# Reading a minibinder's interface with a BolA protein

The target, a BolA family transcriptional regulator from Alphaproteobacteria: MLKAQRIEEALKKVFQESSIDIVNDSEAHRGHAGYTDGETHFKVSIKSSKFSGMSRLQKHRCVHEALGPKLLSEIHALELQLTED

The starting minibinder, 94 residues long: SKTLELLREILKENEVKILKLEDNEDEVYIYAKFKLKDPKKFGPYINIIVDKVNKEVAVYVLKALLLAVSPAMREKALRVAKEIKERSLELLNQ

Predicted starting complex, target first:
């Protein structure tokens, strides 16, 4: 299973009825020397009413908890855009 | 802000490039990347959140990339993350 799919599945369990967008935001491009299919740079955008009343730190903590330690240990870079819906 | 001035100093001293920054009454947020000599490799990324309202600090450096970089870079990234967290929190509690 692709890592993006695993991320989405983990997030959907916590952010039900939310807008979730996951981008593999690697600097490598197809055809470049050193490009790999296993790139692990993700930009995750979530719009959710679950964020109501949360600070940025609380939103980030919520996402990290939803992903869990195993999946987080497989991600090199995680850029988050977290907004109340 | 005093928090932003502190963070800029630490990041500059340790060759960390800021990619995103937000500084306002409620928080300082920085998304940044350690500079590497090899342009074909990715340095560790660091997310810094200083919550001025709740007086909390979170610093995230993801483990997978720490394991993929040199021992020297790993030690530097961990030391910088610890310094940011400790000094930012100390400043918030003054």
């Amino acid at each position: 299973m692709l890592k993006a799919q695993r991320i989405e599945e983990a997030l959907k369990k916590v952010f039900q009825e939310s807008s979730i967008d996951i981008v593999n935001d690697s600097e490598a491009h197809r055809g470049h020397a050193g490009y790999t299919d296993g790139e692990t740079h993700f930009k995750v955008s979530i719009k959710s009413s679950k964020f109501s009343g949360m600070s940025r730190l609380q939103k980030h903590r919520c996402v990290h908890e939803a992903l869990g330690p195993k999946l987080l240990s497989e991600i090199h870079a995680l850029e988050l855009q977290l907004t109340e819906d | 802000s005093k928090t932003l001035e502190l963070l800029r100093e630490i990041l500059k001293e340790n060759e960390v490039k800021i990619l995103k920054l937000e500084d306002n009454e409620d928080e300082v947020y920085i998304y940044a990347k350690f500079k590497l000599k090899d342009p074909k490799k990715f340095g560790p990324y660091i997310n810094i959140i200083v919550d001025k309202v709740n007086k909390e600090v979170a610093v995230y450096v993801l483990k997978a990339l720490l394991l993929a970089v040199s021992p020297a870079m790993r030690e530097k990234a961990l030391r910088v993350a610890k310094e940011i967290k400790e000094r930012s929190l100390e400043l918030l509690n003054q």

The target site includes a helix bearing Arg56, Leu57, His60, Arg61 and His64, a loop with Ile75 and His76, and strands carrying His41 and Ala77 through Gln81. All structures here are computed, and every binding verdict is a prediction from the modelled interface, not a measurement.

Each round mutates the template, the best design so far. Residues belong to the binder unless marked as the target's.

## Round 1

Does p.Glu56Lys with p.Ala64Lys raise binding?

Prediction: It doesn't; computed binding is flat, and the template stays.

On strand 4, Lys56 gives up glutamate's salt bridge to target Arg61. On helix 2, Lys64 extends alanine's contact with target Glu74 and His76 to target Ser73 and Ile75. A loss and a gain may be cancelling.

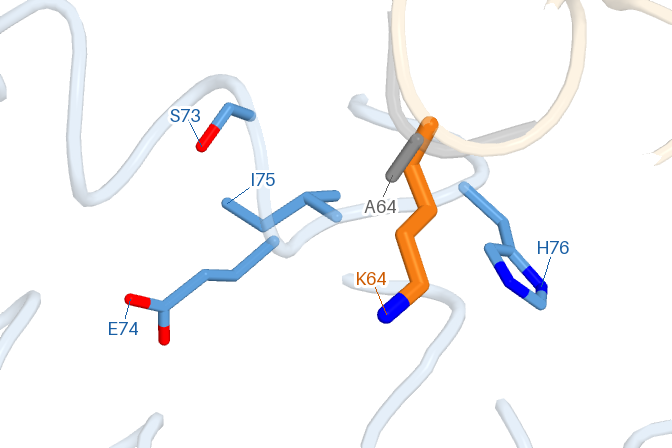
The p.Ala64Lys mutation beside target Ser73 through His76, with the old side chain gray, the new one orange and target residues blue. In every panel, a dashed line is a polar contact in that particular model; the text goes by what most predictions agree on, which may be fewer bonds.

## Round 2

Is the variant with p.Glu27Arg and p.Leu65Gln better, worse or the same as the template?

Prediction: Far worse in modelled binding, so neither mutation is kept.

In the template, Glu27 on strand 2 pairs with target Arg56, and Leu65 on helix 2 rests against target His76. The variant cannot be placed reliably, so its contacts are unknown. Repulsion between the arginines is a plausible cause, but untested alone.

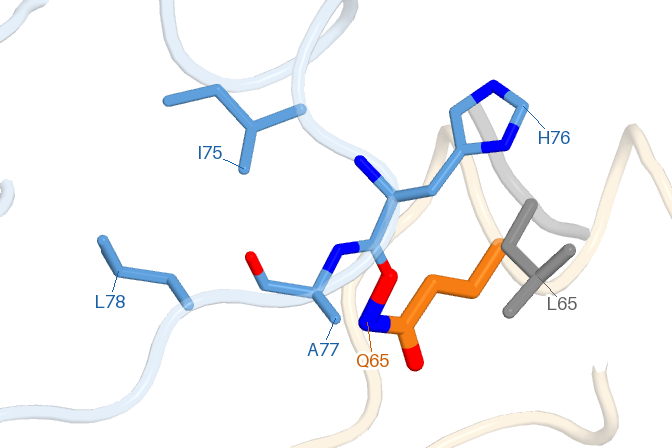
The p.Leu65Gln mutation with target Ile75 through Leu78.

## Round 3

Do p.Phe42Arg and p.Ala64Lys cost us any binding?

Prediction: No, they gain predicted binding, and this becomes the template.

Loop residue Phe42 lies against target His41; arginine instead hydrogen-bonds to it and forms a salt bridge with target Glu27. Lys64 adds contact with target Ile75 but approaches the like charge of target Lys3. Arginine's polar partnerships may explain the gain, though neither mutation is tested alone.

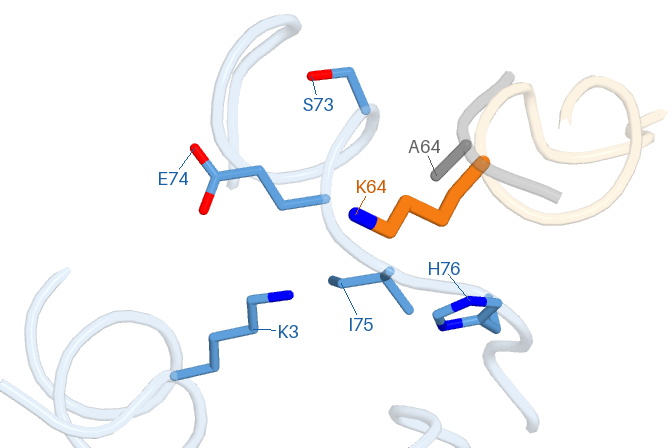
The p.Ala64Lys mutation with target Lys3 and Ser73 through His76.

## Round 4

Would p.Glu27Asp with p.Leu65Gly make this binder worse or better?

Prediction: Better in computed binding; both enter the template.

The shorter Asp27 preserves the salt bridge to target Arg56. Gly65, lacking a side chain, only grazes target Ile75 and His76, while Leu62 now meets target His76 and Tyr31 reaches target Leu78. Removing bulk may let these neighbours settle.

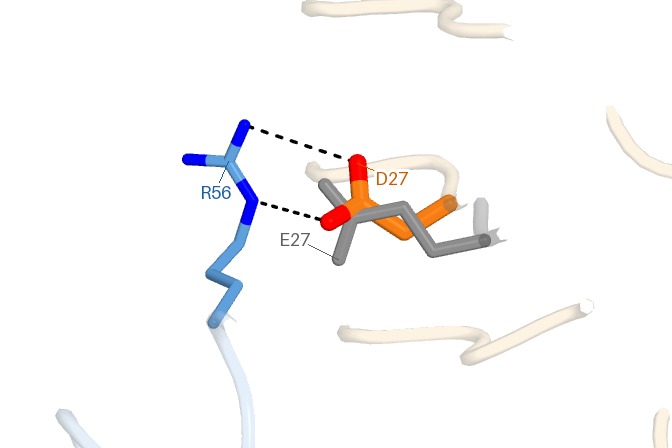
The p.Glu27Asp mutation with target Arg56.

## Round 5

What verdict would you give p.Tyr31Arg with p.Ile49Val?

Prediction: Neutral; modelled binding is flat, and the template stands.

On strand 2, Arg31 trades tyrosine's contact with target Leu78 for a salt bridge to target Glu79. The binder shifts, and Lys20 loses its own bridge to that glutamate, so one pairing may simply replace another. On strand 3, Val49 retains isoleucine's contacts with target Arg56, Leu57 and His60.

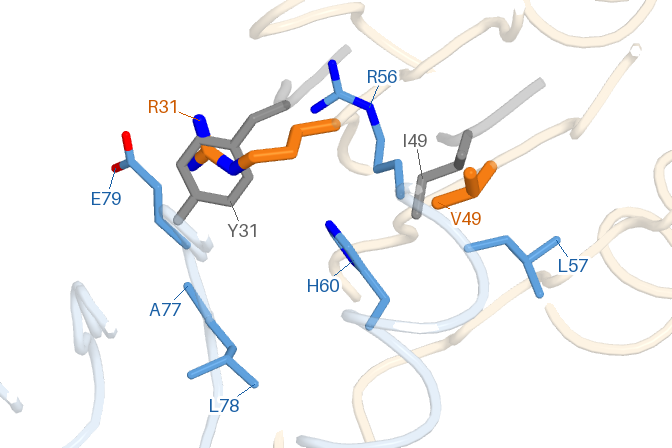
The p.Ile49Val and p.Tyr31Arg mutations with target Arg56, Leu57, His60 and Ala77 through Glu79.

## Round 6

How does the variant with p.Leu62Ile and p.Lys64Ser compare with the template?

Prediction: Its expected affinity falls short, and it is set aside.

Loop residue Leu62 covers target Ile75, His76 and Ala77; isoleucine, branching nearer the backbone, misses the alanine. Where Lys64 spans target Ser73 through His76, serine meets only the histidine. Thinner packing around this target loop may explain the decline.

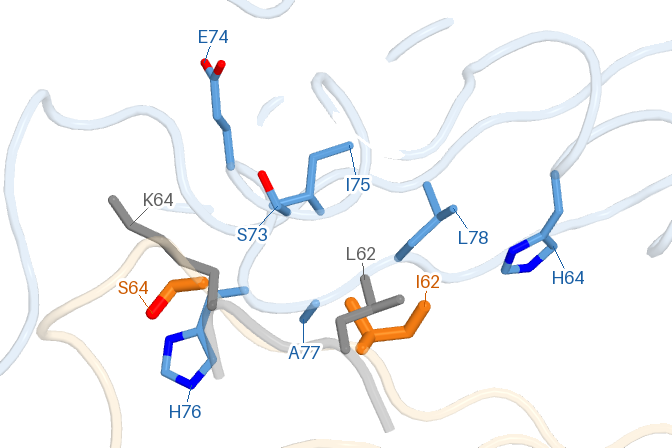
The p.Lys64Ser and p.Leu62Ile mutations with target His64 and Ser73 through Leu78.

## Round 7

Would you say p.Arg42Gln with p.Leu62Arg raises binding?

Prediction: It doesn't; it lowers computed binding, and we keep the template.

In this template, Arg42 hydrogen-bonds to the backbone of target Glu27. Glutamine loses that bond and lies against target His29 and His32. Arg62 keeps target His76 but leaves target Ile75 and Ala77, nonpolar residues that probably suit leucine better than a charged group.

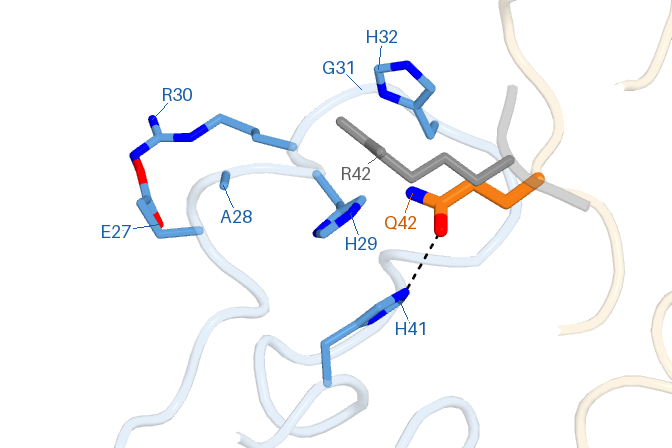
The p.Arg42Gln mutation with target Glu27 through His32 and His41.

## Round 8

Is p.Ile49Gln with p.Lys64Val better, worse or the same for binding?

Prediction: Worse, as modelled, so both are dropped.

Gln49 hydrogen-bonds to target His60 but loses isoleucine's contact with target Arg56, and Val64 retains only target His76. The binder moves, separating Lys20 from target Glu79 and Gln81. The new hydrogen bond may not repay the cost of taking a polar amide out of water.

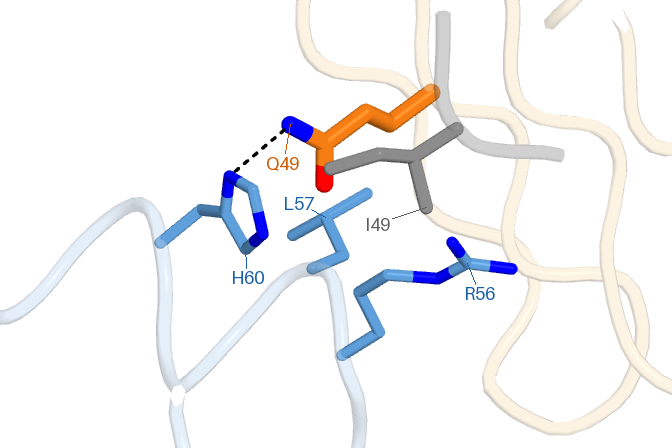
The p.Ile49Gln mutation with target Arg56, Leu57 and His60.

## Round 9

Do p.Tyr31Phe and p.Glu56Asp cost us anything?

Prediction: No cost; predicted binding holds, and the template is unchanged.

Without its hydroxyl, the ring at 31 stays against target Glu79 and exchanges target Leu78 for target His41. Asp56 still bridges to target Arg61 and also meets target Leu57. Preserving ring and charge appears sufficient here.

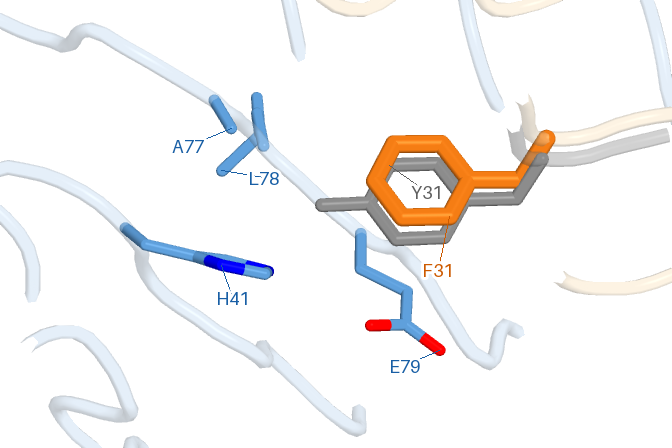
The p.Tyr31Phe mutation with target His41 and Ala77 through Glu79.

## Round 10

Hypothetically, would p.Tyr45Glu with p.Leu62Tyr make binding worse or better?

Prediction: Neither, as computed; the template remains.

On strand 3, Glu45 keeps target Ala77 but loses the ring's contact with target His41. Tyr62 leaves target Ile75 and His76, lies along target Ala77 and Leu78, and hydrogen-bonds to target His64. These changes may offset each other.

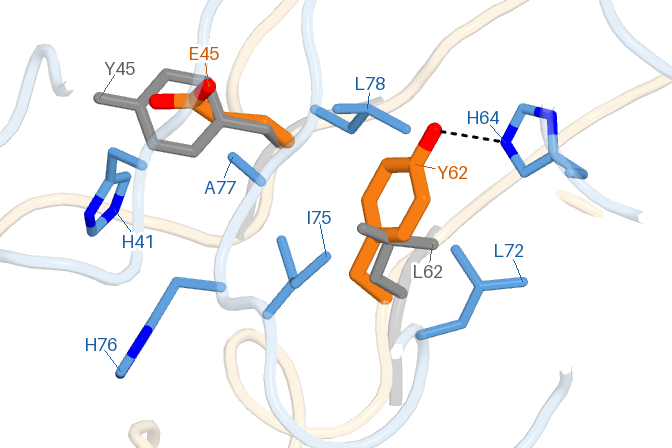
The p.Leu62Tyr and p.Tyr45Glu mutations with target His41, His64 and Ile75 through Leu78.

## Round 11

What is your verdict on p.Arg42Trp with p.Ile49Leu?

Prediction: Neutral; expected binding is level, and neither is adopted.

Trp42 gives up the backbone bond to target Glu27 and leans on target His41. Leu49 covers target Arg56, Leu57 and His60 as isoleucine does, suggesting that this patch accepts several aliphatic shapes.

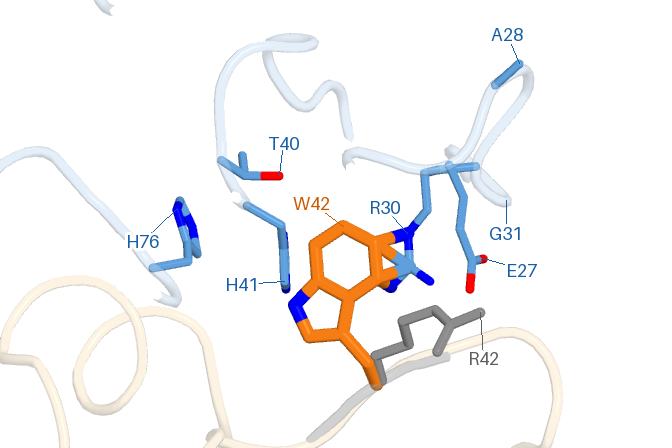
The p.Arg42Trp mutation with target Glu27, Ala28, Thr40 and His41.

## Round 12

How does p.Asn24Glu with p.Arg42Lys compare with the template in affinity?

Prediction: Its modelled affinity matches closely, so the template stays.

Loop position 24 only brushes target Arg56 with either side chain, so the added charge finds no salt bridge. Lys42 replaces arginine's backbone bond with contact against target His41. That bond seems dispensable.

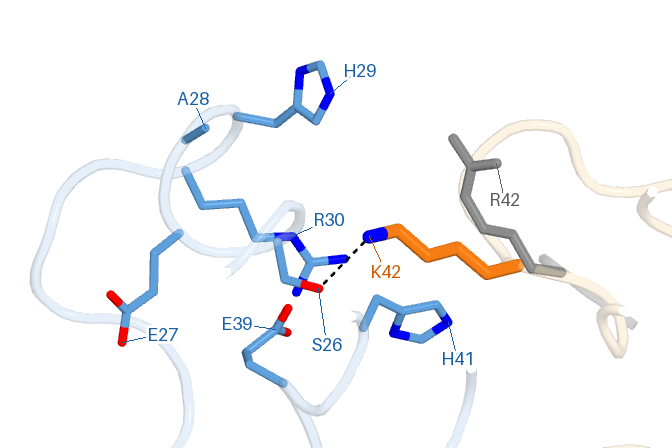
The p.Arg42Lys mutation with target Ser26 through Arg30 and His41.

## Round 13

Does p.Asn47Val with p.Ala68Tyr raise binding?

Prediction: It doesn't; predicted binding is flat, and neither carries forward.

Asn47 on strand 3 hydrogen-bonds to the backbone of target Leu78, which valine's side chain cannot do. On helix 2, Tyr68 skims target His76 much as alanine does. The lost bond may matter little, and the larger ring finds no firm partner.

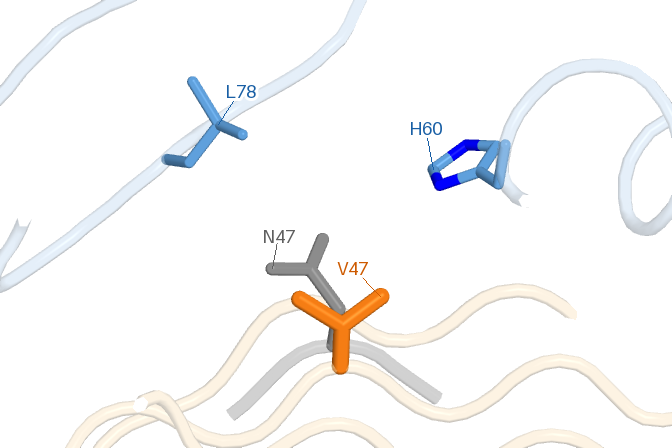
The p.Asn47Val mutation with target His60 and Leu78.

## Round 14

Is the variant with p.Tyr29Phe and p.Lys64Met better, worse or the same?

Prediction: About the same in computed binding; the template holds.

On strand 2, Phe29 keeps tyrosine's contacts with target Arg56 and His60, so the hydroxyl looks optional. Met64 spans the same target residues as lysine without placing a charge near target Lys3. Any relief may be offset by Lys20 losing its bridge to target Glu79.

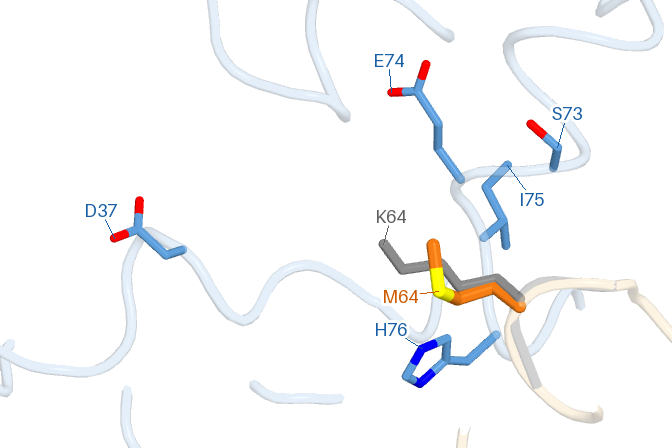
The p.Lys64Met mutation with target Asp37 and Ser73 through His76.

## Round 15

Do p.Asn47Thr and p.Lys64Ala cost us anything in binding?

Prediction: No, predicted binding rises, and this becomes the template.

Thr47 loses the backbone bond to target Leu78, and Ala64 retains only target His76. Meanwhile, the charge near target Lys3 disappears, and Arg42 gains a bond to the backbone of target Asp25. Both also happen in round 14 without a gain, so the contacts do not readily explain this result.

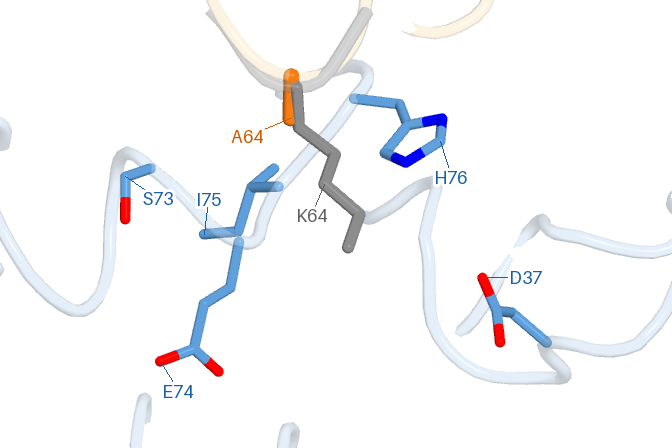
The p.Lys64Ala mutation with target Asp37 and Ser73 through His76.

## Round 16

Would p.Glu22Phe with p.Ala58Met make the binder worse or better?

Prediction: Neither, in modelled binding; we keep the template.

On strand 1, Phe22 forfeits glutamate's salt bridge to target Arg56. On strand 4, Met58 keeps target Leu57 and extends to target His60, while Glu56 loses its bridge to target Arg61. Added packing may compensate for lost charge pairing.

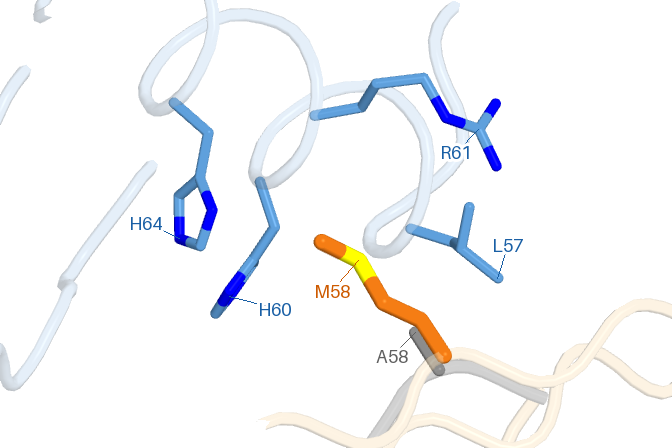
The p.Ala58Met mutation with target Leu57, His60, Arg61 and His64.

## Round 17

How would you judge p.Leu62Tyr with p.Ala77Val?

Prediction: Neutral; computed binding is flat, and both are left behind.

Tyr62 exchanges leucine's contact with target Ile75 for packing and a backbone hydrogen bond at target Leu78, apparently an even trade. Binder position 77, on helix 3, makes no lasting contact with the target as either residue.

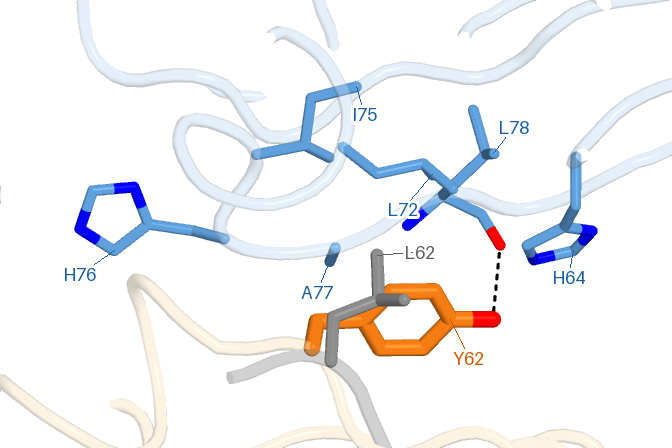
The p.Leu62Tyr mutation with target His64, Leu72 and Ile75 through Leu78.

## Round 18

How does the variant with p.Leu62Tyr and p.Gly65Ala compare with the template?

Prediction: It closely matches the template's expected affinity and does not replace it.

Tyr62 again trades target Ile75 for target Leu78, this time hydrogen-bonding to target His64. The methyl of Ala65 rests on target His76, which glycine scarcely reaches. Extra contacts need not improve a prediction.

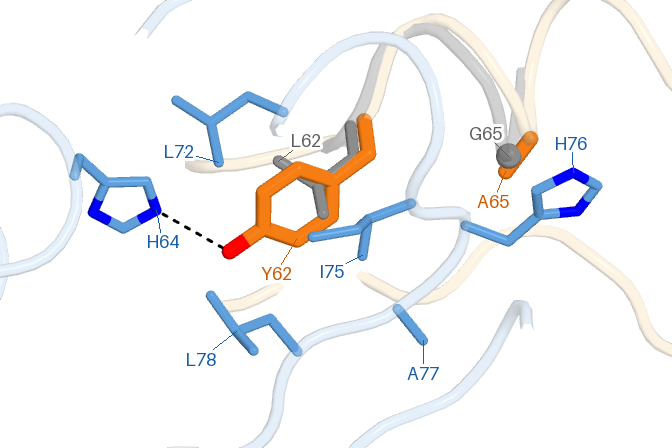
The p.Leu62Tyr and p.Gly65Ala mutations with target His64, Leu72 and Ile75 through Leu78.

## Round 19

Does p.Ile49Phe with p.Tyr60Leu raise binding?

Prediction: It doesn't; it lowers modelled binding, and the template stands.

Phe49 meets the same target residues as isoleucine, but on strand 4, Leu60 hardly reaches target His64, tyrosine's partner. Asp51 also loses its hydrogen bond to target Ser55, and Lys20 its bridge to target Glu79. Crowding at 49, the missing ring at 60, or both could be responsible.

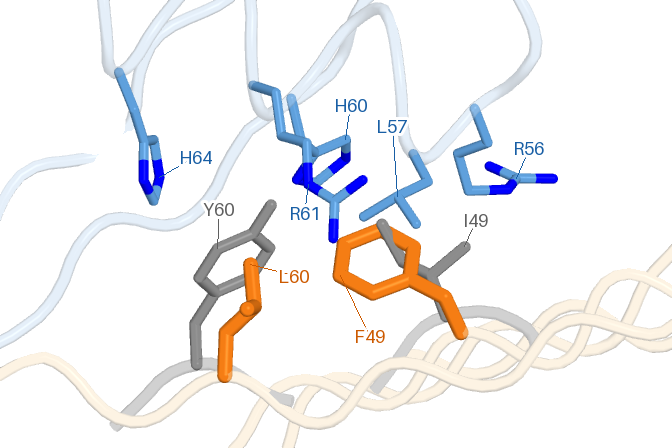
The p.Ile49Phe and p.Tyr60Leu mutations with target Arg56, Leu57, His60, Arg61 and His64.

## What this target wants

The best design overall comes from round 15: SKTLELLREILKENEVKILKLEDNEDDVYIYAKFKLKDPKKRGPYITIIVDKVNKEVAVYVLKAGLLAVSPAMREKALRVAKEIKERSLELLNQ

It carries p.Glu27Asp, p.Phe42Arg, p.Asn47Thr and p.Leu65Gly, with position 64 back at alanine. Its predicted binding is far better than the starting design's, and its interface is confidently modelled.

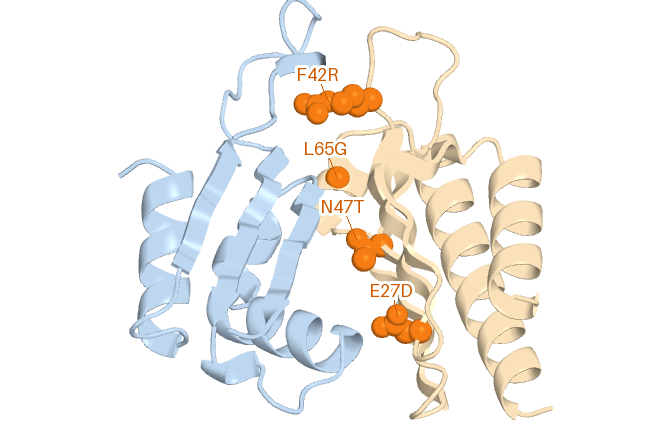
The final complex, target pale blue and binder pale orange, with side chains that differ from the start as orange spheres.

Because mutations come in pairs, preferences at single positions are inferences. The predictions favor acids facing the target's basic helix: Glu22 and Asp27 at target Arg56, and Glu56 at target Arg61. Nearby, they favor an aliphatic residue at 49 and keeping Tyr60 against target His64. Along the target's strands, Tyr31 and Tyr45 supply packing, and Lys20 pairs with target Glu79.

Around target His76, the predictions favor leucine or tyrosine at 62 and glycine or alanine at 65, while alanine suffices at 64 alongside Thr47. Arginine at 42 offers hydrogen bonds to the target's backbone, though lysine and tryptophan appear tolerated.

The changes to avoid are those found in designs predicted to bind less well: glutamine or phenylalanine at 49, leucine at 60, isoleucine or arginine at 62, possibly their companions Gln42, Ser64 and Val64, and above all Arg27 combined with Gln65.